Q: What chemical problem does this site on Nodulation protein W, from Methylococcales, pose?

A: A binder must cover nonpolar side chains on a helix and a neighbouring loop while satisfying the charged and polar groups around them.

Q: The target sequence is: MYFYETLPMATLVMGRSDTLCDMSTQPCIFIVDDDSAVRDGLGLVIENAGLAYQAFESAEHFLHTYCPGNPSCLLLDLNMPGMSGLELQAELLRRNIQLSIIFITAAGDVTMKARALKAGAVDFLTKPVPSRLLIERIQAVLQQQALGHRQGDASSP

The starting minibinder, of 66 residues, is: SLKDEIIQVVIDFLGDEAPKYLPEIESVVGKIYSIPGAKKQVKALLQFVDKDQAVKNLELFAKRNN

This is the structural model for those sequences.
């Protein structure tokens, strides 16, 4: 039995990544957006919800750095210089990387939404996205991954 | 002034709830207005917060950057 005084946070009493799926798992939320203010704002909201995150200024940087492993969710901007959000989605598919993608964008383009969802994005959100909604959608993705079943479900209820 | 501009951004976001938070808005914006790009960062942050959490998130932003 561990003393609370010796632990940094009470939520870490029984949590580790592999052996702790039934205790505490630290999923990582990825943010890819060329706007530093958006990355910072999303990061603050995600951190305030108790979730870990990593932010990337470009799709190219994400691809060079990303390592598959822990439960994860990618928050992806649509319009970026260089490789766009849809191009990153396509590249992940080409590499056979199964990463749950939520698009977050200022543009409410219905055509782009349909393309993103058909290609396997789990959600497509147009700003503004209040924190309660955003965290709910992220948690739904992570819960689905915890059940070990992602195939055939392109969008999260 | 830039400080006043940022205060107005927060007031506009909060709408009818703004009077409830006016002292807190002035206080928190006083901590952040001199941060480079603060107005853009506040605008972006407010895209992702609920109104009842706006001041709290602005305080967290201030703490992270000071």
């Amino acid at each position: 039995m561990y003393f609370y005084e010796t632990l940094p946070m009470a939520t870490l009493v029984m949590g580790r990544s592999d052996t702790l799926c039934d205790m505490s798992t630290q999923p990582c939320i990825f943010i890819v957006d060329d706007d530093s203010a958006v990355r910072d704002g999303l990061g603050l909201v995600i951190e305030n919800a108790g979730l870990a995150y990593q932010a990337f200024e470009s799709a190219e940087h994400f691809l060079h750095t990303y390592c598959p492993g822990n439960p994860s969710c990618l928050l992806l901007d649509l319009n970026m210089p260089g490789m766009s959000g849809l191009e990153l989605q396509a590249e992940l598919l080409r590499r056979n990387i199964q990463l749950s993608i939520i698009f977050i964008t200022a543009a409410g383009d219905v055509t782009m939404k349909a393309r993103a969802l058909k290609a396997g994005a789990v959600d497509f959100l147009t700003k503004p996205v209040p924190s309660r909604l955003l965290i709910e959608r992220i948690q739904a993705v992570l819960q689905q991954q915890a059940l070990g079943h992602r195939q055939g479900d392109a969008s999260s209820p | 002034s830039l400080k006043d501009e940022i205060i107005q951004v927060v007031i506009d976001f909060l709408g009818d709830e703004a009077p409830k938070y006016l002292p807190e808005i002035e206080s928190v914006v006083g901590k952040i207005y001199s941060i480079p790009g603060a107005k853009k960062q506040v605008k972006a942050l407010l895209q992702f917060v609920d109104k009842d959490q706006a001041v709290k998130n602005l305080e967290l932003f201030a703490k992270r950057n000071n």

How do they meet?

A: The binder's third helix lies against that helix and loop, with its following loop and fourth helix alongside. All structures here, and all judgements of whether a mutation strengthens, weakens or preserves binding, are computed rather than measured. Each trial is compared with the baseline, the best design so far.

Q: Does the binder mutation F48W tend to improve or spoil binding?

A: It is predicted to spoil it badly. Binder Phe48, in the third helix, nestles against target Val38, Leu42 and Lys127, and shares a backbone hydrogen bond with target Ser131. With tryptophan, no reliable bound arrangement emerges, perhaps because the larger ring does not fit.

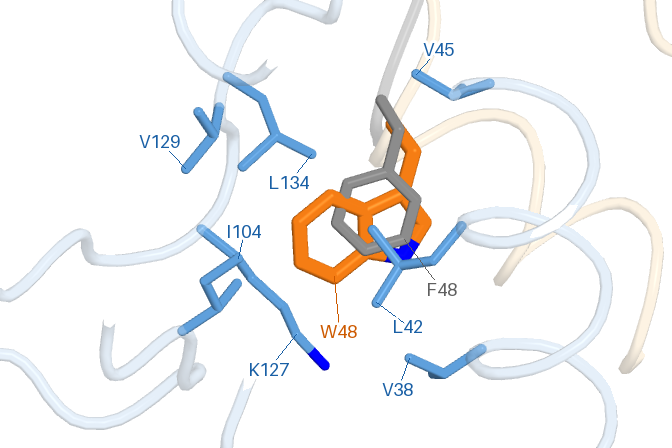
F48W is shown near target Val38, Leu42 and Lys127, with the old side chain gray, the new one orange and target residues blue. Each close-up shows one of several predicted models, with close polar atoms joined by dashes; the text goes by what most predictions agree on, which may be fewer bonds.

Q: Would A44M compromise the binder's hold?

A: Yes, the predicted hold is far weaker. Binder Ala44, also in the third helix, sits against target Ala37 and Val38. The methionine variant cannot be placed with confidence, suggesting little room there for a long side chain.

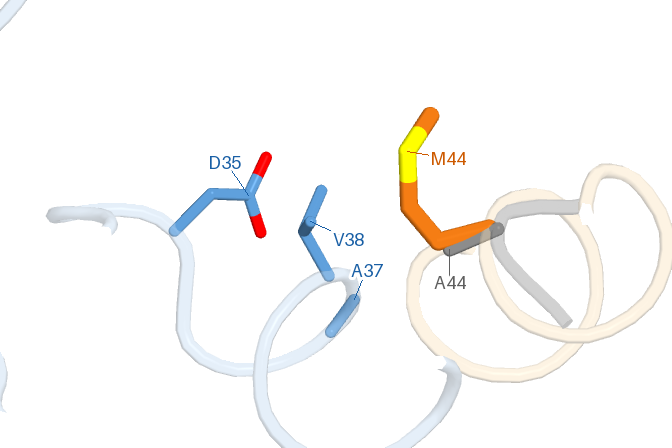
A44M is shown beside target Asp35, Ala37 and Val38.

Q: How do Q47E, F48V and L60H together affect recognition?

A: Predicted recognition suffers greatly. Binder Gln47 touches target Lys127 and Pro128, while binder Leu60, in the fourth helix, meets target Asn48. Changing both while removing the binder's Phe48 ring leaves no dependable complex, and the blame cannot be divided.

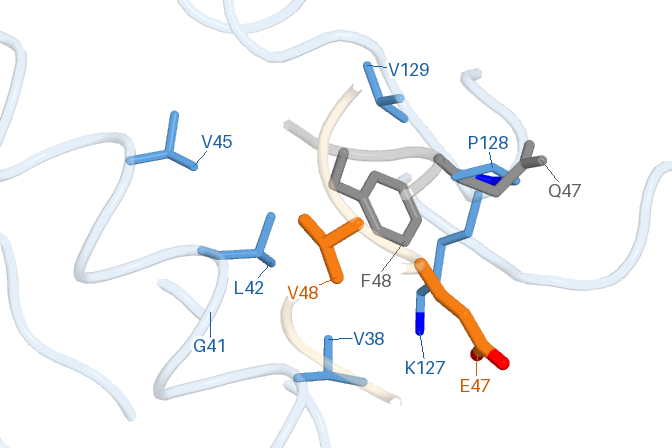
F48V and Q47E are shown with target Val38, Leu42, Lys127 and Pro128.

Q: Does R64I give better affinity than the baseline?

A: No, much poorer predicted affinity. Binder Arg64, in the fourth helix, rests on target Leu44 and forms a salt bridge with target Glu47. Isoleucine cannot supply that charge, which may be why the binder's placement becomes uncertain.

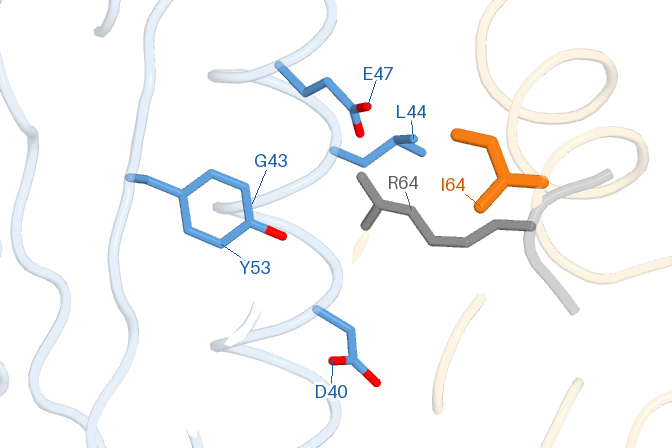
R64I is shown near target Leu44, Glu47 and Tyr53.

Q: If D52W were made, would binding suffer?

A: Yes, modelled binding suffers severely. Binder Asp52, early in the fourth helix, has no stable target partner in this baseline, so the contacts do not explain why tryptophan leaves no convincing complex.

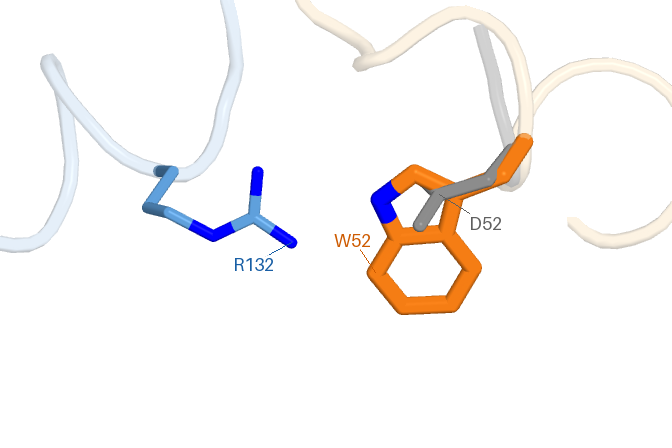
D52W is shown near target Arg132, with the variant laid onto the earlier design's pose.

Q: Do L45M, F48W and L60A together tend to improve or spoil binding?

A: They are expected to spoil it badly. Binder Leu45, in the third helix, covers target Gly41 and Leu44, but the variant has no trustworthy placement to compare. F48W is already damaging alone, so this says little about the other two mutations.

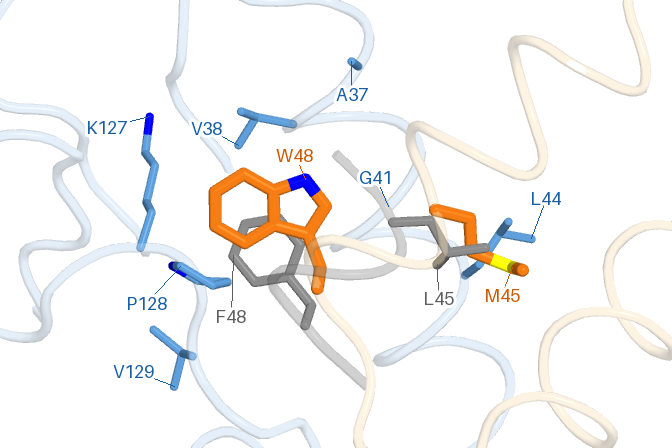
F48W and L45M are shown with target Val38, Gly41, Leu44 and Lys127.

Q: Is K40I likely to loosen the binder's hold?

A: Yes, the computed hold loosens sharply. Binder Lys40, in the third helix, pairs with target Asp35 and touches target Ala37. With isoleucine the binding mode is unresolved, plausibly because the salt bridge is gone.

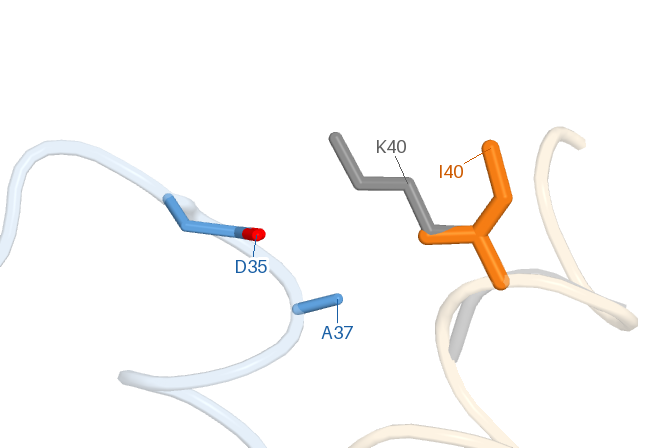
K40I is shown near target Asp35 and Ala37, with the variant laid onto the earlier design's pose.

Q: What do K40N, D50G and L60F do to recognition?

A: Recognition is predicted to fall steeply. Binder Asp50, in the loop, hydrogen bonds to target Ser131 and forms a salt bridge with target Arg132. The variant has no clear bound position. Losing two charge pairs is a possible cause, though the new ring could also contribute.

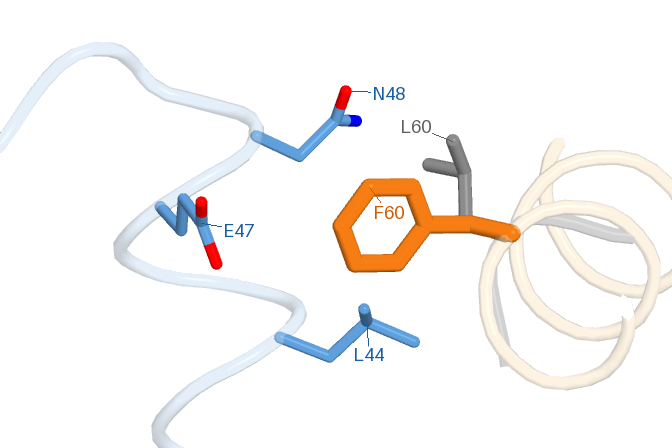
L60F is shown near target Leu44, Glu47 and Asn48, with the variant laid onto the earlier design's pose.

Q: Does Q47S beat the baseline's affinity?

A: No, expected affinity is far poorer. Binder Gln47 makes a backbone hydrogen bond to target Val129, which serine could in principle keep, yet no reliable complex results. The longer side chain's contact with target Lys127 and Pro128 may therefore matter.

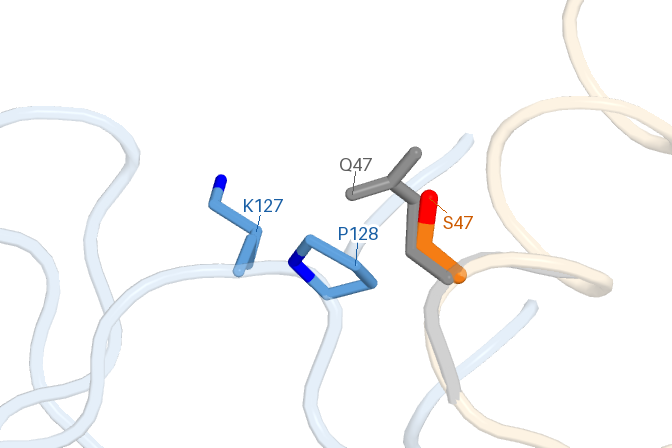
Q47S is shown beside target Lys127 and Pro128.

Q: Would binding suffer with V49S?

A: No, predicted binding improves, and this becomes the baseline. Binder Val49, in the loop, only grazes target Val45, Val129, Pro130 and Ser131, and serine still brushes the last three. The gains lie elsewhere: binder Asp50 now meets target Pro130, and binder Asn57 meets target Leu44. A smaller, polar residue may let the loop and fourth helix settle closer.

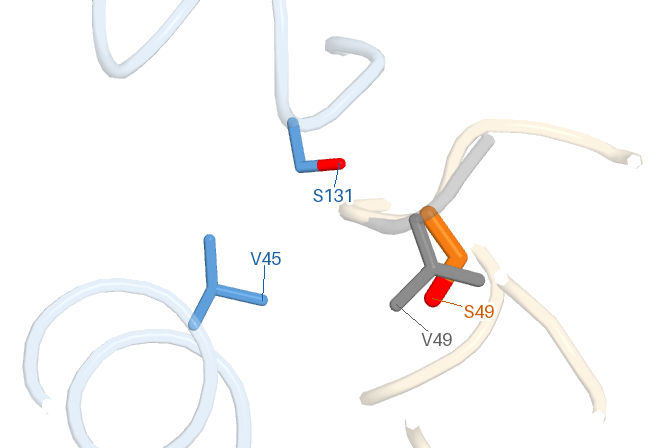
V49S is shown with target Val45 and Ser131.

Q: Does L45I tend to help or harm binding?

A: It is predicted to harm it. Binder Ile45 keeps leucine's contact with target Leu44 but loses target Gly41. Binder Asn57 also leaves target Leu44, although binder Gln41 gains a hydrogen bond to the backbone of target Ala37. Isoleucine branches nearer the backbone and probably fills the space over the glycine less well.

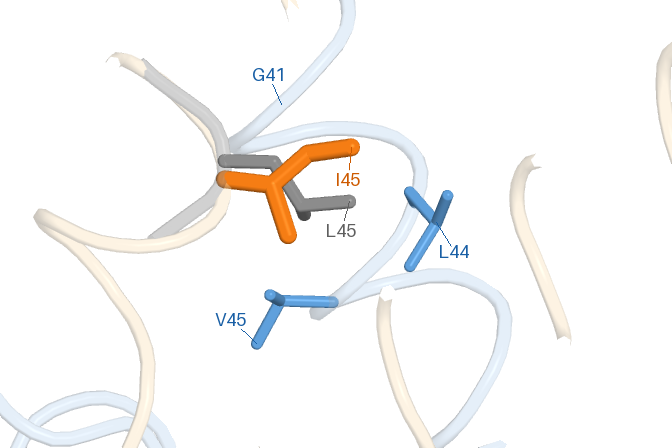
L45I is shown against target Gly41, Leu44 and Val45.

Q: Would D52E compromise the hold?

A: Yes, the modelled hold weakens. In this baseline, binder Asp52 forms a salt bridge with target Arg132, whereas glutamate makes no lasting contact. Since the charge is unchanged, side chain length seems to matter.

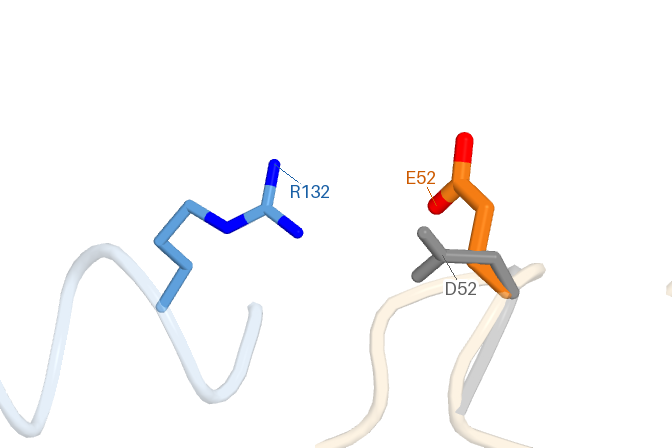
D52E is shown near target Arg132.

Q: Can you help me understand how N57F affects recognition?

A: Predicted recognition improves, and N57F joins V49S in the baseline. Binder Asn57, in the fourth helix, touches only target Leu44, while phenylalanine also reaches target Val45, Asn48 and Ser131. The binder's Asp50 backbone and Gln53 gain hydrogen bonds to target Ser131 too. The ring probably covers nonpolar surface that the small amide leaves open.

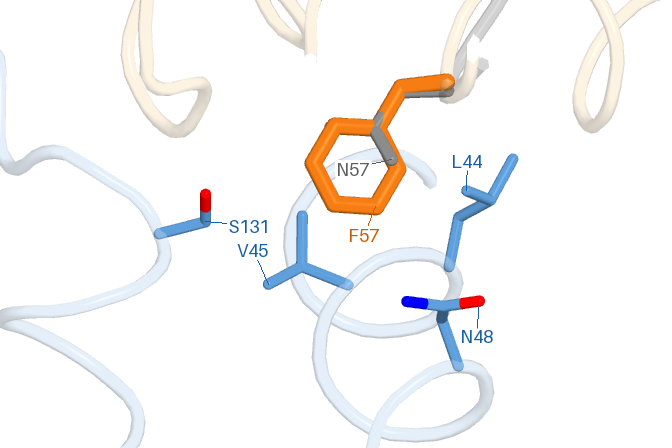
N57F is shown among target Leu44, Val45, Asn48 and Ser131.

Q: Does D52Y give better affinity than this baseline?

A: No, poorer predicted affinity. The salt bridge from binder Asp52 to target Arg132 disappears, and tyrosine finds no steady partner. A short acidic side chain appears to suit this position best of those tried.

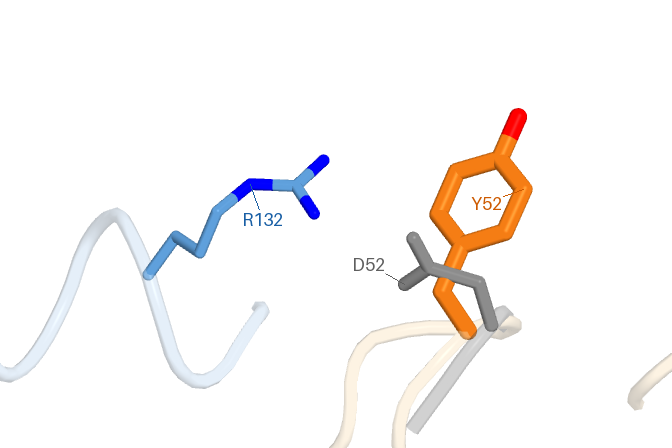
D52Y is shown near target Arg132.

Q: If F57I, F61S and R64M were made, would binding suffer?

A: Yes, computed binding drops greatly. These fourth-helix mutations remove the binder's Phe57 ring, its Phe61 ring, which skims target Leu44, and its charge facing target Glu47. No credible bound arrangement remains, and no single mutation can be held responsible.

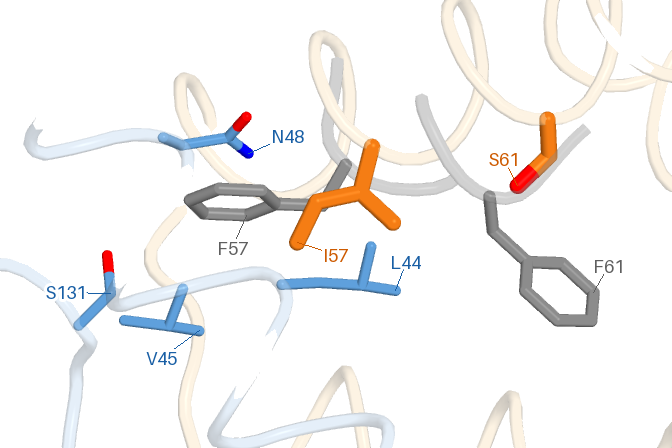
F57I and F61S are shown with target Leu44, Val45, Asn48 and Ser131.

Q: Do A44L, F48A and S49T tend to improve or spoil binding?

A: They are predicted to spoil it severely. Binder Phe48, which now also reaches target Ile104, loses its ring, while binder Ala44 and Ser49 grow. The binder's position becomes uncertain. Crowding at one spot and a cavity at another would fit earlier trials, but the effects are not separated.

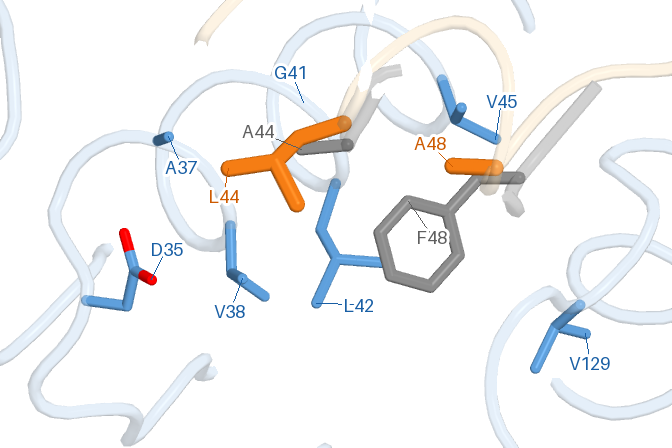
F48A and A44L are shown with target Ala37, Val38 and Leu42.

Q: Would S27E, Q41H and V55I compromise the hold?

A: Unlikely; the predicted hold tightens, and all three enter the baseline. Binder His41, in the third helix, keeps glutamine's contact with target Ala37 and adds packing and a hydrogen bond with target Asp40. Binder positions 27 and 55, in the second and fourth helices, have no consistent target contact before or after. Histidine can donate a hydrogen bond to a carboxylate, which offers an explanation, but the gain belongs to the three mutations together.

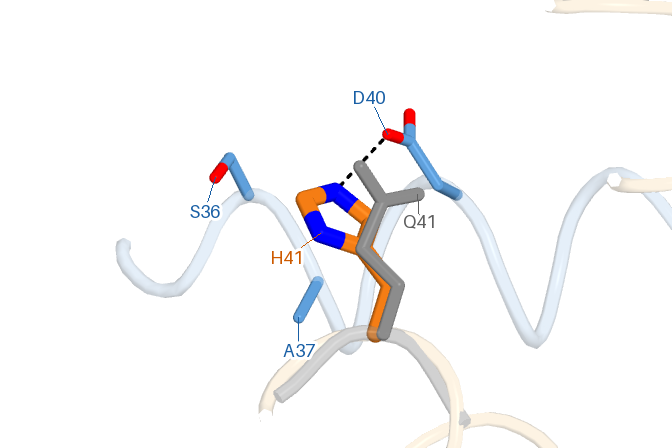
Q41H is shown beside target Ser36, Ala37 and Asp40.

Q: Which design is best overall?

A: The one carrying S27E, Q41H, V49S, V55I and N57F. It is predicted to bind far better than the start, with a confidently modelled interface.

Its sequence is: SLKDEIIQVVIDFLGDEAPKYLPEIEEVVGKIYSIPGAKKHVKALLQFSDKDQAIKFLELFAKRNN

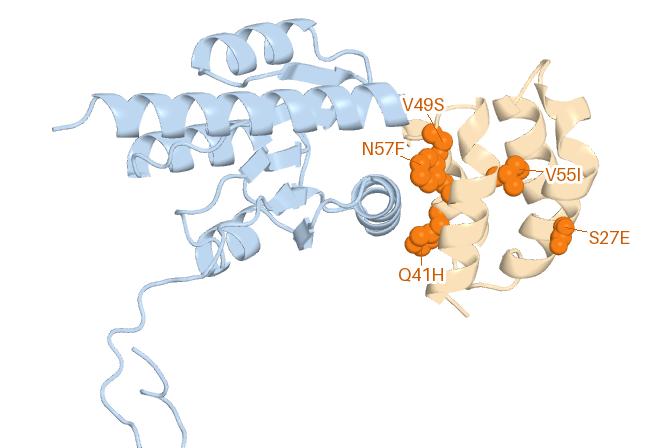
The whole final complex is shown with the target pale blue, the binder pale orange and side chains that differ from the start as orange spheres.

Q: What does this target want from a binder?

A: The predictions favor a closely fitted nonpolar centre on the binder: small Ala44 against target Ala37 and Val38, Leu45 over target Gly41 and Leu44, Phe48 against target Val38, Leu42 and Ile104, and aromatic Phe57 against target Val45 and Asn48. Binder Leu60 and Phe61 extend that surface.

Around it, they favor matched charges, pairing binder Lys40 with target Asp35, binder Arg64 with target Glu47, and binder Asp50 and Asp52 with target Arg132. They also favor the binder's long, polar Gln47 and small Ser49 beside the target loop, hydrogen bonds from its Asp50 and Gln53 to target Ser131, and possibly its His41 beside target Asp40.

On the binder, they disfavor extra bulk at 44 or 48, isoleucine at 45, a short side chain at 47, nonpolar replacements for the charges at 40 and 64, and anything larger than aspartate tried at 52, even glutamate.